Ranking nanobody variants against RibT

The target is the RibT protein from Lapidilactobacillus: MLVKYKQDYQKIALGLLSYTPDLKDFDRLSAELQSYNVEDNLQLYLWKNHQGDFVGICGVELDDNFVLLRHLAFTPDYRNQESQFAVLDALADTYTDKRIMAPMSMSDLLTSWEQHHSQEQRDED

The starting binder is this nanobody, numbered sequentially along its chain: EVQLVESGGGVVQPGGSLRLSCAASGFTSDDFPMSWVRQAPGKGPEWVSSIFPIFDLTLYADSVKGRFTISRDNSKNTLYLQMNSLRPEDTALYYCARDVIAWLDGDPGVSSQGTLVTVSS

The two are predicted to dock like this:
């Protein structure tokens, strides 16, 4: 349910990113969004719900070994652990050769997800 | 100095309509995302809708999509919520807020005091 950002999605991407506390300034928000168009190591994804609506957005920075989570935002009715885990699961499936990292503000989420994700891998035997 | 004052609440039968207004003062509301939130008796706060500065993008909670319409009139610095096809579960205290995430997390910042909407037969 991750969808790569395209210029066609600029409007909804700006709206979803504006729910992020550190991107409240619109000029800063627009510049951040543009960086995903020009920086090869930055990737932006939209998240679809079951009805096909974009309800989330996830920005990452890539290197050889890591996926650094830069932004993770949802419409407020999807601001829950289930939606957060679904996006992290989809990132892990996309970048099987990398480890997901997060800033301190999301460290509790990442820790909780790692426990859940590790349990699912054991059950997959 | 910085205020949001809402109005338009009342009692309406199921299937009815109401229009809520939220007048902003002390800041230019079209420079910010603006939102409606609600809190039903005995329940936690619930986001209803947001309108954004660029392109007048509007977003809605799944529970109100197709029935409610958010809009604003920048000449009056006023936010609106048109509520159609009202249901008993729409009964709540309705607020407008500038920072909806902070509001939902218990630090409302710039927000209104609430207007009651009661939907009952």
């Amino acid at each position: 349910m991750l969808v790569k950002y395209k210029q066609d999605y600029q409007k909804i991407a700006l709206g979803l990113l504006s729910y992020t506390p550190d991107l409240k300034d619109f000029d800063r928000l627009s510049a951040e969004l543009q960086s995903y168009n020009v920086e090869d190591n930055l990737q932006l994804y939209l998240w679809k719900n079951h009805q096909g609506d974009f309800v989330g957005i996830c920005g990452v920075e890539l290197d050889d070994n890591f996926v650094l989570l830069r932004h993770l935002a949802f419409t407020p009715d999807y601001r829950n652990q289930e939606s957060q885990f679904a996006v992290l699961d989809a990132l892990a499936d996309t970048y099987t050769d990398k480890r997901i990292m997060a800033p301190m503000s999301m460290s509790d989420l990442l820790t909780s997800w790692e426990q859940h994700h590790s349990q699912e891998q054991r059950d997959e035997d | 100095e910085v205020q949001l004052v809402e109005s338009g609440g009342g009692v309406v039968q199921p299937g009815g309509s109401l229009r809520l207004s939220c007048a902003a003062s002390g800041f230019t509301s079209d420079d910010f995302p603006m939102s409606w939130v609600r809190q039903a008796p005995g329940k936690g706060p619930e986001w209803v809708s947001s309108i954004f500065p660029i392109f007048d993008l509007t977003l809605y909670a799944d529970s109100v999509k197709g029935r409610f319409t958010i809009s604003r009139d920048n000449s009056k610095n006023t936010l609106y919520l048109q509520m159609n096809s009202l249901r008993p579960e729409d009964t709540a205290l309705y607020y407008c807020a500038r920072d909806v995430i902070a509001w939902l997390d218990g630090d409302p910042g710039v927000s209104s005091q609430g207007t009651l909407v009661t939907v009952s037969s």

All structures and outcomes here are computed predictions, plausible but not verified by experiment.

Problem: What does leucine in place of the binder's Phe32 do?

Solution: Computed binding goes up sharply, and this variant becomes the parent, the design that further mutations build on. Neither side chain touches RibT consistently, so the benefit may be indirect. Binder Phe55 gains contact with target Gly15, Phe26 and Leu29, while some packing on target Lys11 and Ser18 is lost. Removing a bulky ring perhaps lets the neighboring loop settle differently.

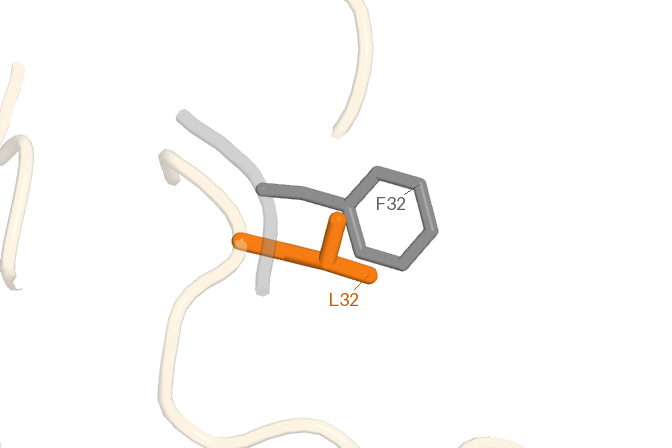
Leucine (orange) in place of Phe32 (gray), with no target residue, otherwise blue, close enough to be drawn. These views use one predicted model apiece and draw its polar contacts as dashes; only those that persist from model to model count as bonds in the text.

Problem: How does the binder fare with threonine in place of Leu59?

Solution: It scores far below the parent, so leucine stays. Leu59 rests against target Ile12 and Tyr19, and short, polar threonine probably covers that hydrophobic patch poorly. The variant cannot be placed reliably on RibT, so its contacts are unknown.

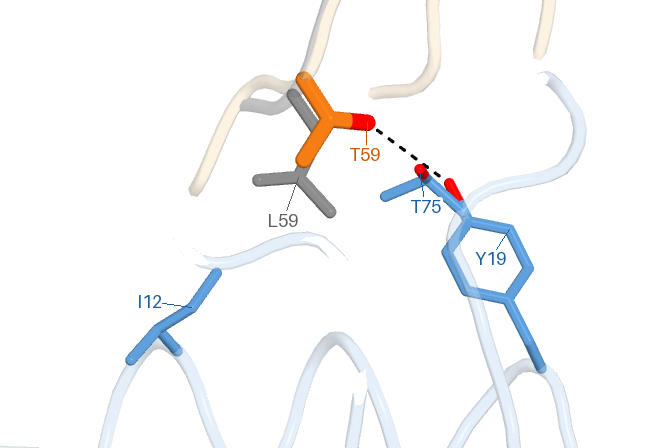
Threonine in place of Leu59, with target Ile12, Tyr19 and Thr75.

Problem: What happens with tyrosine in place of the binder's Asp99?

Solution: The mutation is predicted to be strongly deleterious and is dropped. Asp99 forms a salt bridge with target Lys24, which a large, uncharged ring cannot reproduce. That is a likely cause, though the variant's position is too uncertain to show what tyrosine does.

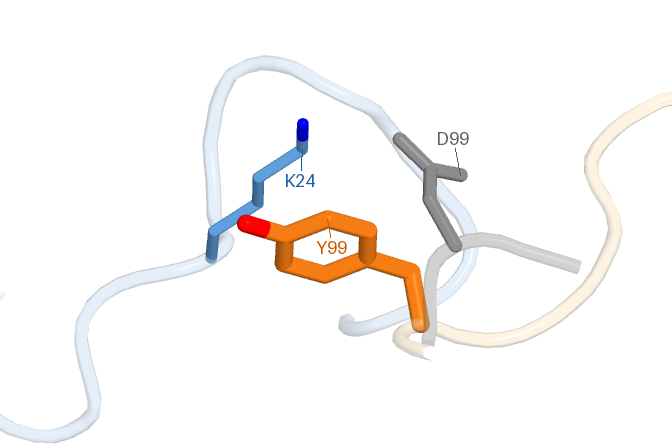
Tyrosine in place of Asp99 near target Lys24, with the variant laid onto the parent's pose.

Problem: What about phenylalanine in place of the binder's Leu57?

Solution: Computed binding goes down, and the parent stands. Leucine touches target Ile12, while phenylalanine touches both Ile12 and Lys11. However, binder Asp56 loses its salt bridge to that lysine, suggesting that the larger ring disturbs its surroundings.

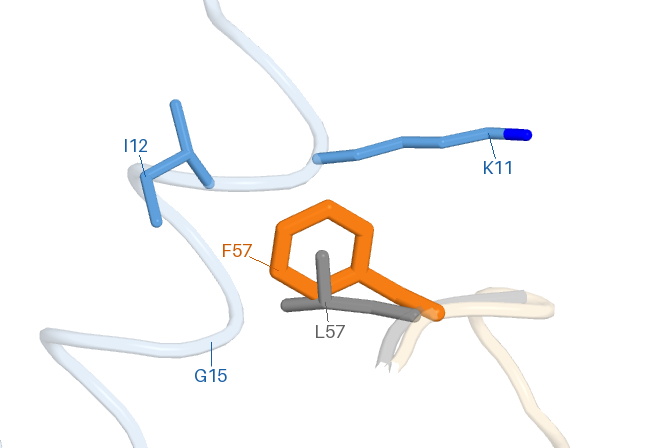
Phenylalanine in place of Leu57, with target Lys11, Ile12 and Gly15.

Problem: What is the effect of leucine in place of the binder's Asp56?

Solution: It is predicted to be neutral and is not carried forward. The salt bridge to target Lys11 gives way to a backbone hydrogen bond with the same residue. Either the new bond compensates or the charge pair contributes little, as is common when water competes for both partners.

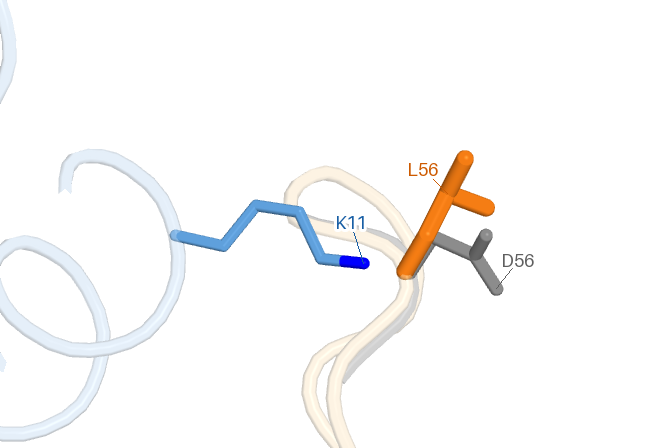
Leucine in place of Asp56, beside target Lys11.

Problem: How does glutamate in place of the binder's Pro33 compare?

Solution: This variant scores above the parent and replaces it. Proline has no lasting contact with RibT, and glutamate only grazes target Tyr19 and Lys24. Next door, however, binder Leu32 now packs against target Lys24 and Phe26. Releasing proline's backbone constraint may let the loop move in, and a negative charge near the lysine may also help.

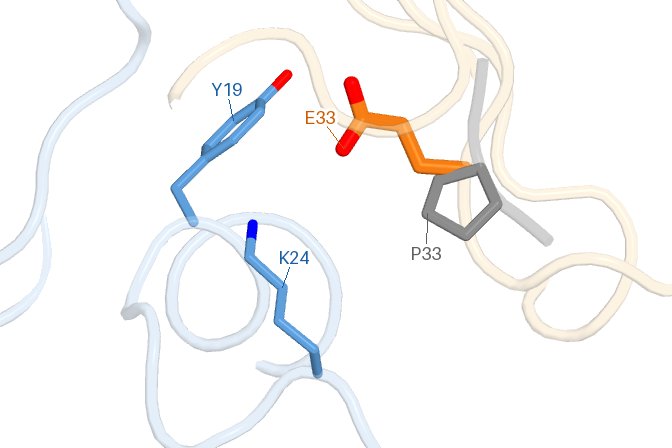
Glutamate in place of Pro33, with target Tyr19 and Lys24.

Problem: With Leu32 and Glu33 in the parent, what does isoleucine in place of its Thr28 do?

Solution: Computed binding is essentially unchanged, and threonine is retained. Neither residue engages RibT in a sustained way, so the added hydrophobic surface apparently has nothing on the target to cover.

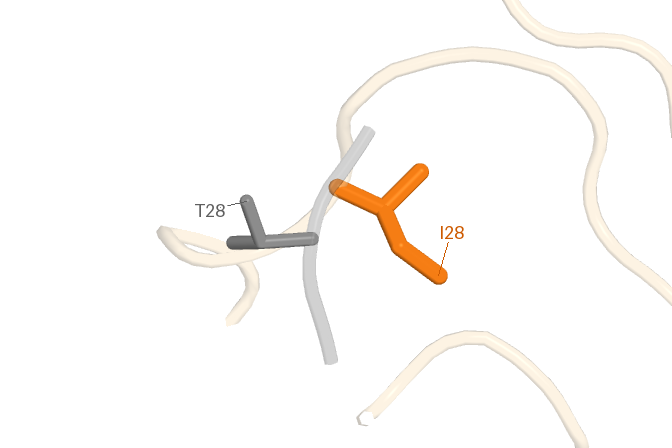
Isoleucine in place of Thr28, with the parent laid onto the variant's pose and no target residue near enough to draw.

Problem: What follows from glutamine in place of the binder's Phe55?

Solution: Computed binding goes down steeply, so phenylalanine stays. Its ring lies against target Leu14, Gly15, Phe26 and Leu29, whereas glutamine reaches only target Lys11, through packing and a backbone hydrogen bond. Binder Ile54 and Leu57 pick up contacts, but Leu32 and Asp56 lose theirs. A polar amide seems a poor substitute for a ring on this nonpolar surface.

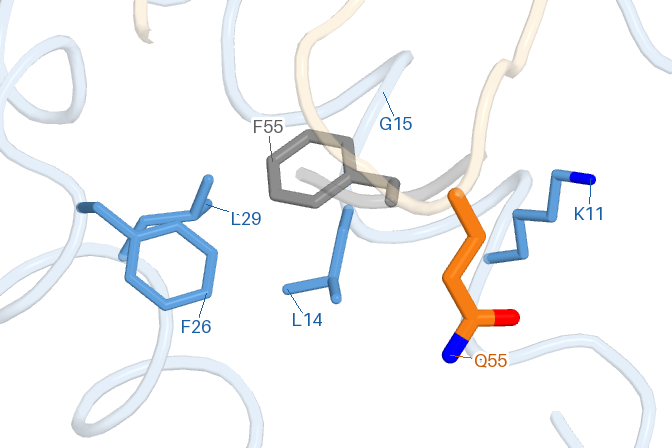
Glutamine in place of Phe55, with target Lys11, Leu14, Gly15, Phe26 and Leu29.

Problem: Where does threonine in place of the binder's Ile54 rank?

Solution: It scores about level with the parent, which is kept. Both side chains lean on target Phe26. Threonine shares isoleucine's branched shape and still offers a methyl group, which may be all this contact needs.

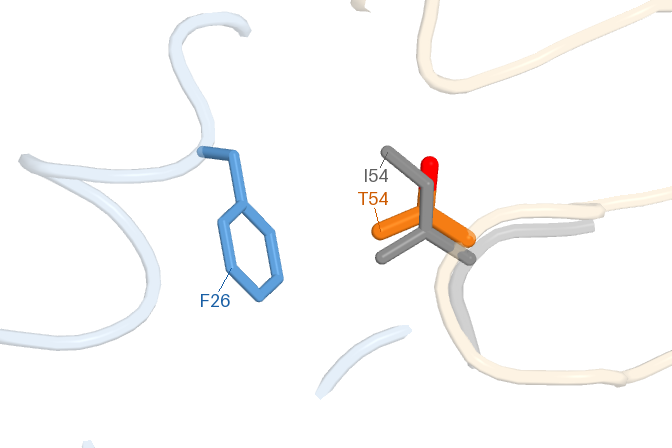
Threonine in place of Ile54, beside target Phe26.

Problem: What happens with tyrosine in place of the binder's Leu32?

Solution: The variant scores far below the parent and is set aside. Leucine's contacts with target Lys24 and Phe26 vanish, and tyrosine forms no stable ones. Binder Phe55 also trades target Leu14, Gly15 and Phe26 for Lys11. Since phenylalanine at position 32 likewise ranks far below leucine, an aromatic ring here may keep Phe55 from seating well.

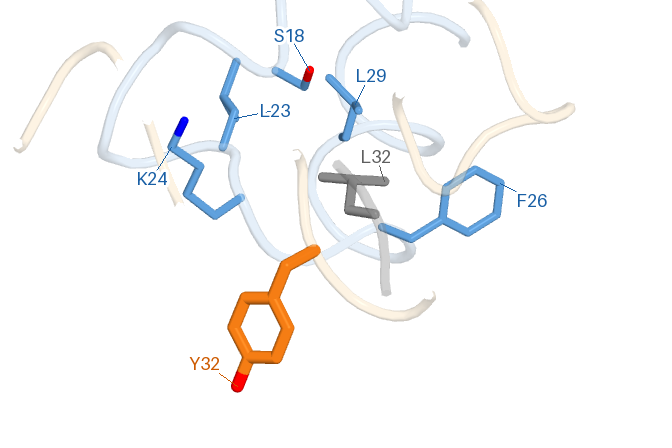
Tyrosine in place of Leu32, with target Ser18, Leu23, Lys24, Phe26 and Leu29.

Problem: How does the binder respond to arginine in place of Ile101?

Solution: The mutation is predicted to be highly deleterious, and isoleucine remains. Ile101 nestles against target Tyr19, Pro76 and Arg79. Arginine still touches Tyr19, hydrogen bonds to its backbone and reaches target Pro21, but it leaves Pro76 and brings a positive charge close to Arg79. Lost packing and repulsion probably outweigh the new bond.

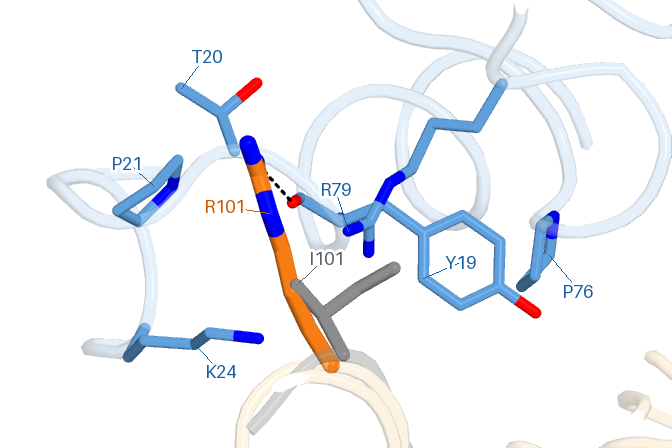
Arginine in place of Ile101, with target residues including Tyr19, Pro21, Pro76 and Arg79.

Problem: What about methionine in place of the binder's Phe52?

Solution: Computed binding goes down by a wide margin, so the parent is unchanged. Both residues touch target Gly15 and Tyr19, and those contacts alone do not explain the drop. Elsewhere, binder Leu32 loses target Lys24 and Phe26, while binder Phe55 exchanges target Gly15 for Lys11. A rigid, flat ring may organize this region better than a flexible chain.

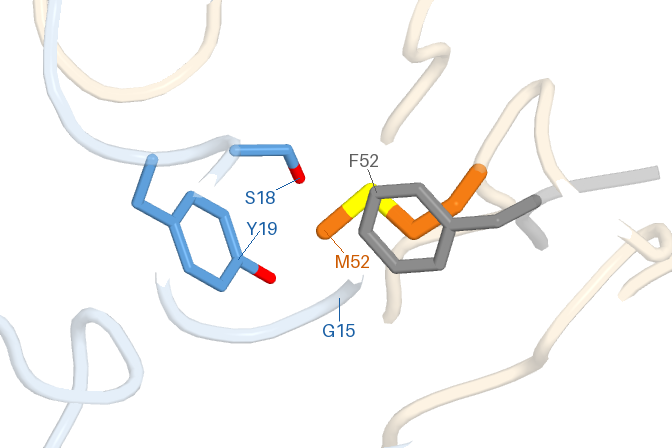
Methionine in place of Phe52, with target Gly15, Ser18 and Tyr19.

Problem: What does glycine in place of the binder's Ile101 do?

Solution: This variant scores far below the parent and is discarded. No dependable bound arrangement emerges, but glycine has no side chain to set against target Tyr19, Pro76 and Arg79, and it can loosen a loop. Together with the arginine result, this suggests a need for nonpolar bulk here.

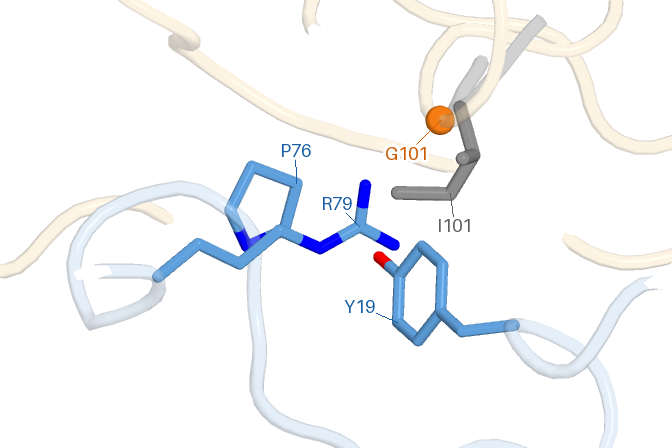
Glycine in place of Ile101, with target Tyr19, Pro76 and Arg79.

Problem: How does phenylalanine in place of the binder's Leu59 compare?

Solution: It is predicted to be deleterious, so leucine is kept. The ring retains target Tyr19 and adds Gly15, Leu16 and Thr75, but gives up Ile12. Binder Ile54 also loses target Phe26, and binder Asp56 loses its salt bridge. With threonine faring even worse, this site appears to prefer a medium-sized hydrophobic residue, even though a larger one touches more.

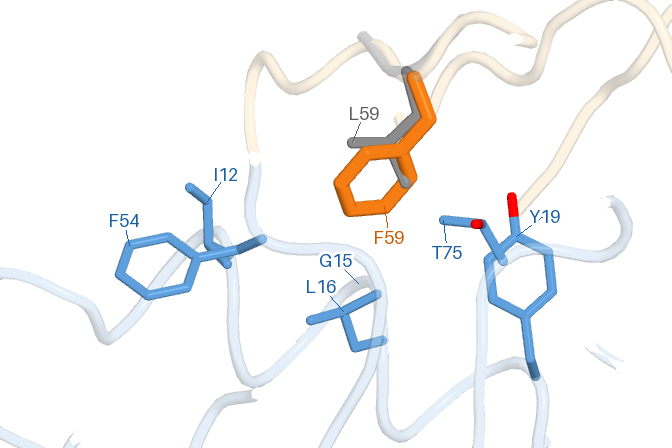
Phenylalanine in place of Leu59, with target residues including Ile12, Gly15, Leu16, Tyr19 and Thr75.

Problem: What is the effect of serine in place of the binder's Asp99?

Solution: Computed binding goes down, and aspartate stays. Serine merely brushes target Lys24, where aspartate makes a salt bridge, and binder Val100 takes over Leu104's contact with target Pro76. Both small serine and large tyrosine fall short, which points to the charge itself, with tyrosine's bulk perhaps adding a further cost.

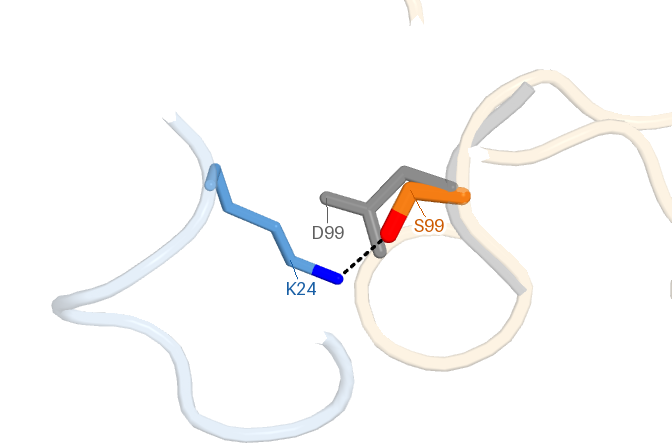
Serine in place of Asp99, beside target Lys24.

The best design carries leucine in place of Phe32 and glutamate in place of Pro33. It scores far above the start, and its interface is predicted with confidence.

Its sequence is: EVQLVESGGGVVQPGGSLRLSCAASGFTSDDLEMSWVRQAPGKGPEWVSSIFPIFDLTLYADSVKGRFTISRDNSKNTLYLQMNSLRPEDTALYYCARDVIAWLDGDPGVSSQGTLVTVSS

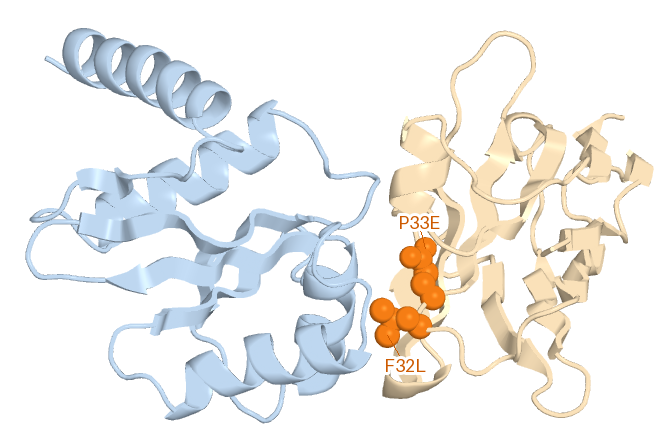
The final complex, with RibT in pale blue, the binder in pale orange, and its Leu32 and Glu33 side chains as orange spheres.

Against RibT, the predictions favor closely fitted hydrophobic side chains. In the binder, that means aromatic rings at 52, against target Gly15 and Tyr19, and at 55, against target Leu14, Gly15, Phe26 and Leu29. It also means leucine at 59 for target Ile12 and Tyr19, and isoleucine at 101 for target Tyr19, Pro76 and Arg79. Leucine at 32 reaches target Lys24 and Phe26 when glutamate occupies 33, and a negative charge at 99 pairs with that lysine.

Binder positions 28, 54 and 56 each tolerate the one mutation tried. Binder Trp47, Ser50, Asp62, Lys65, Val100, Leu104 and Asp105 also contact RibT in the model, but their importance is untested. The predictions argue against aromatic rings at 32, 57 or 59, polar residues at 55 or 59, a flexible chain at 52, loss of the charge at 99, and either a positive charge or a missing side chain at 101.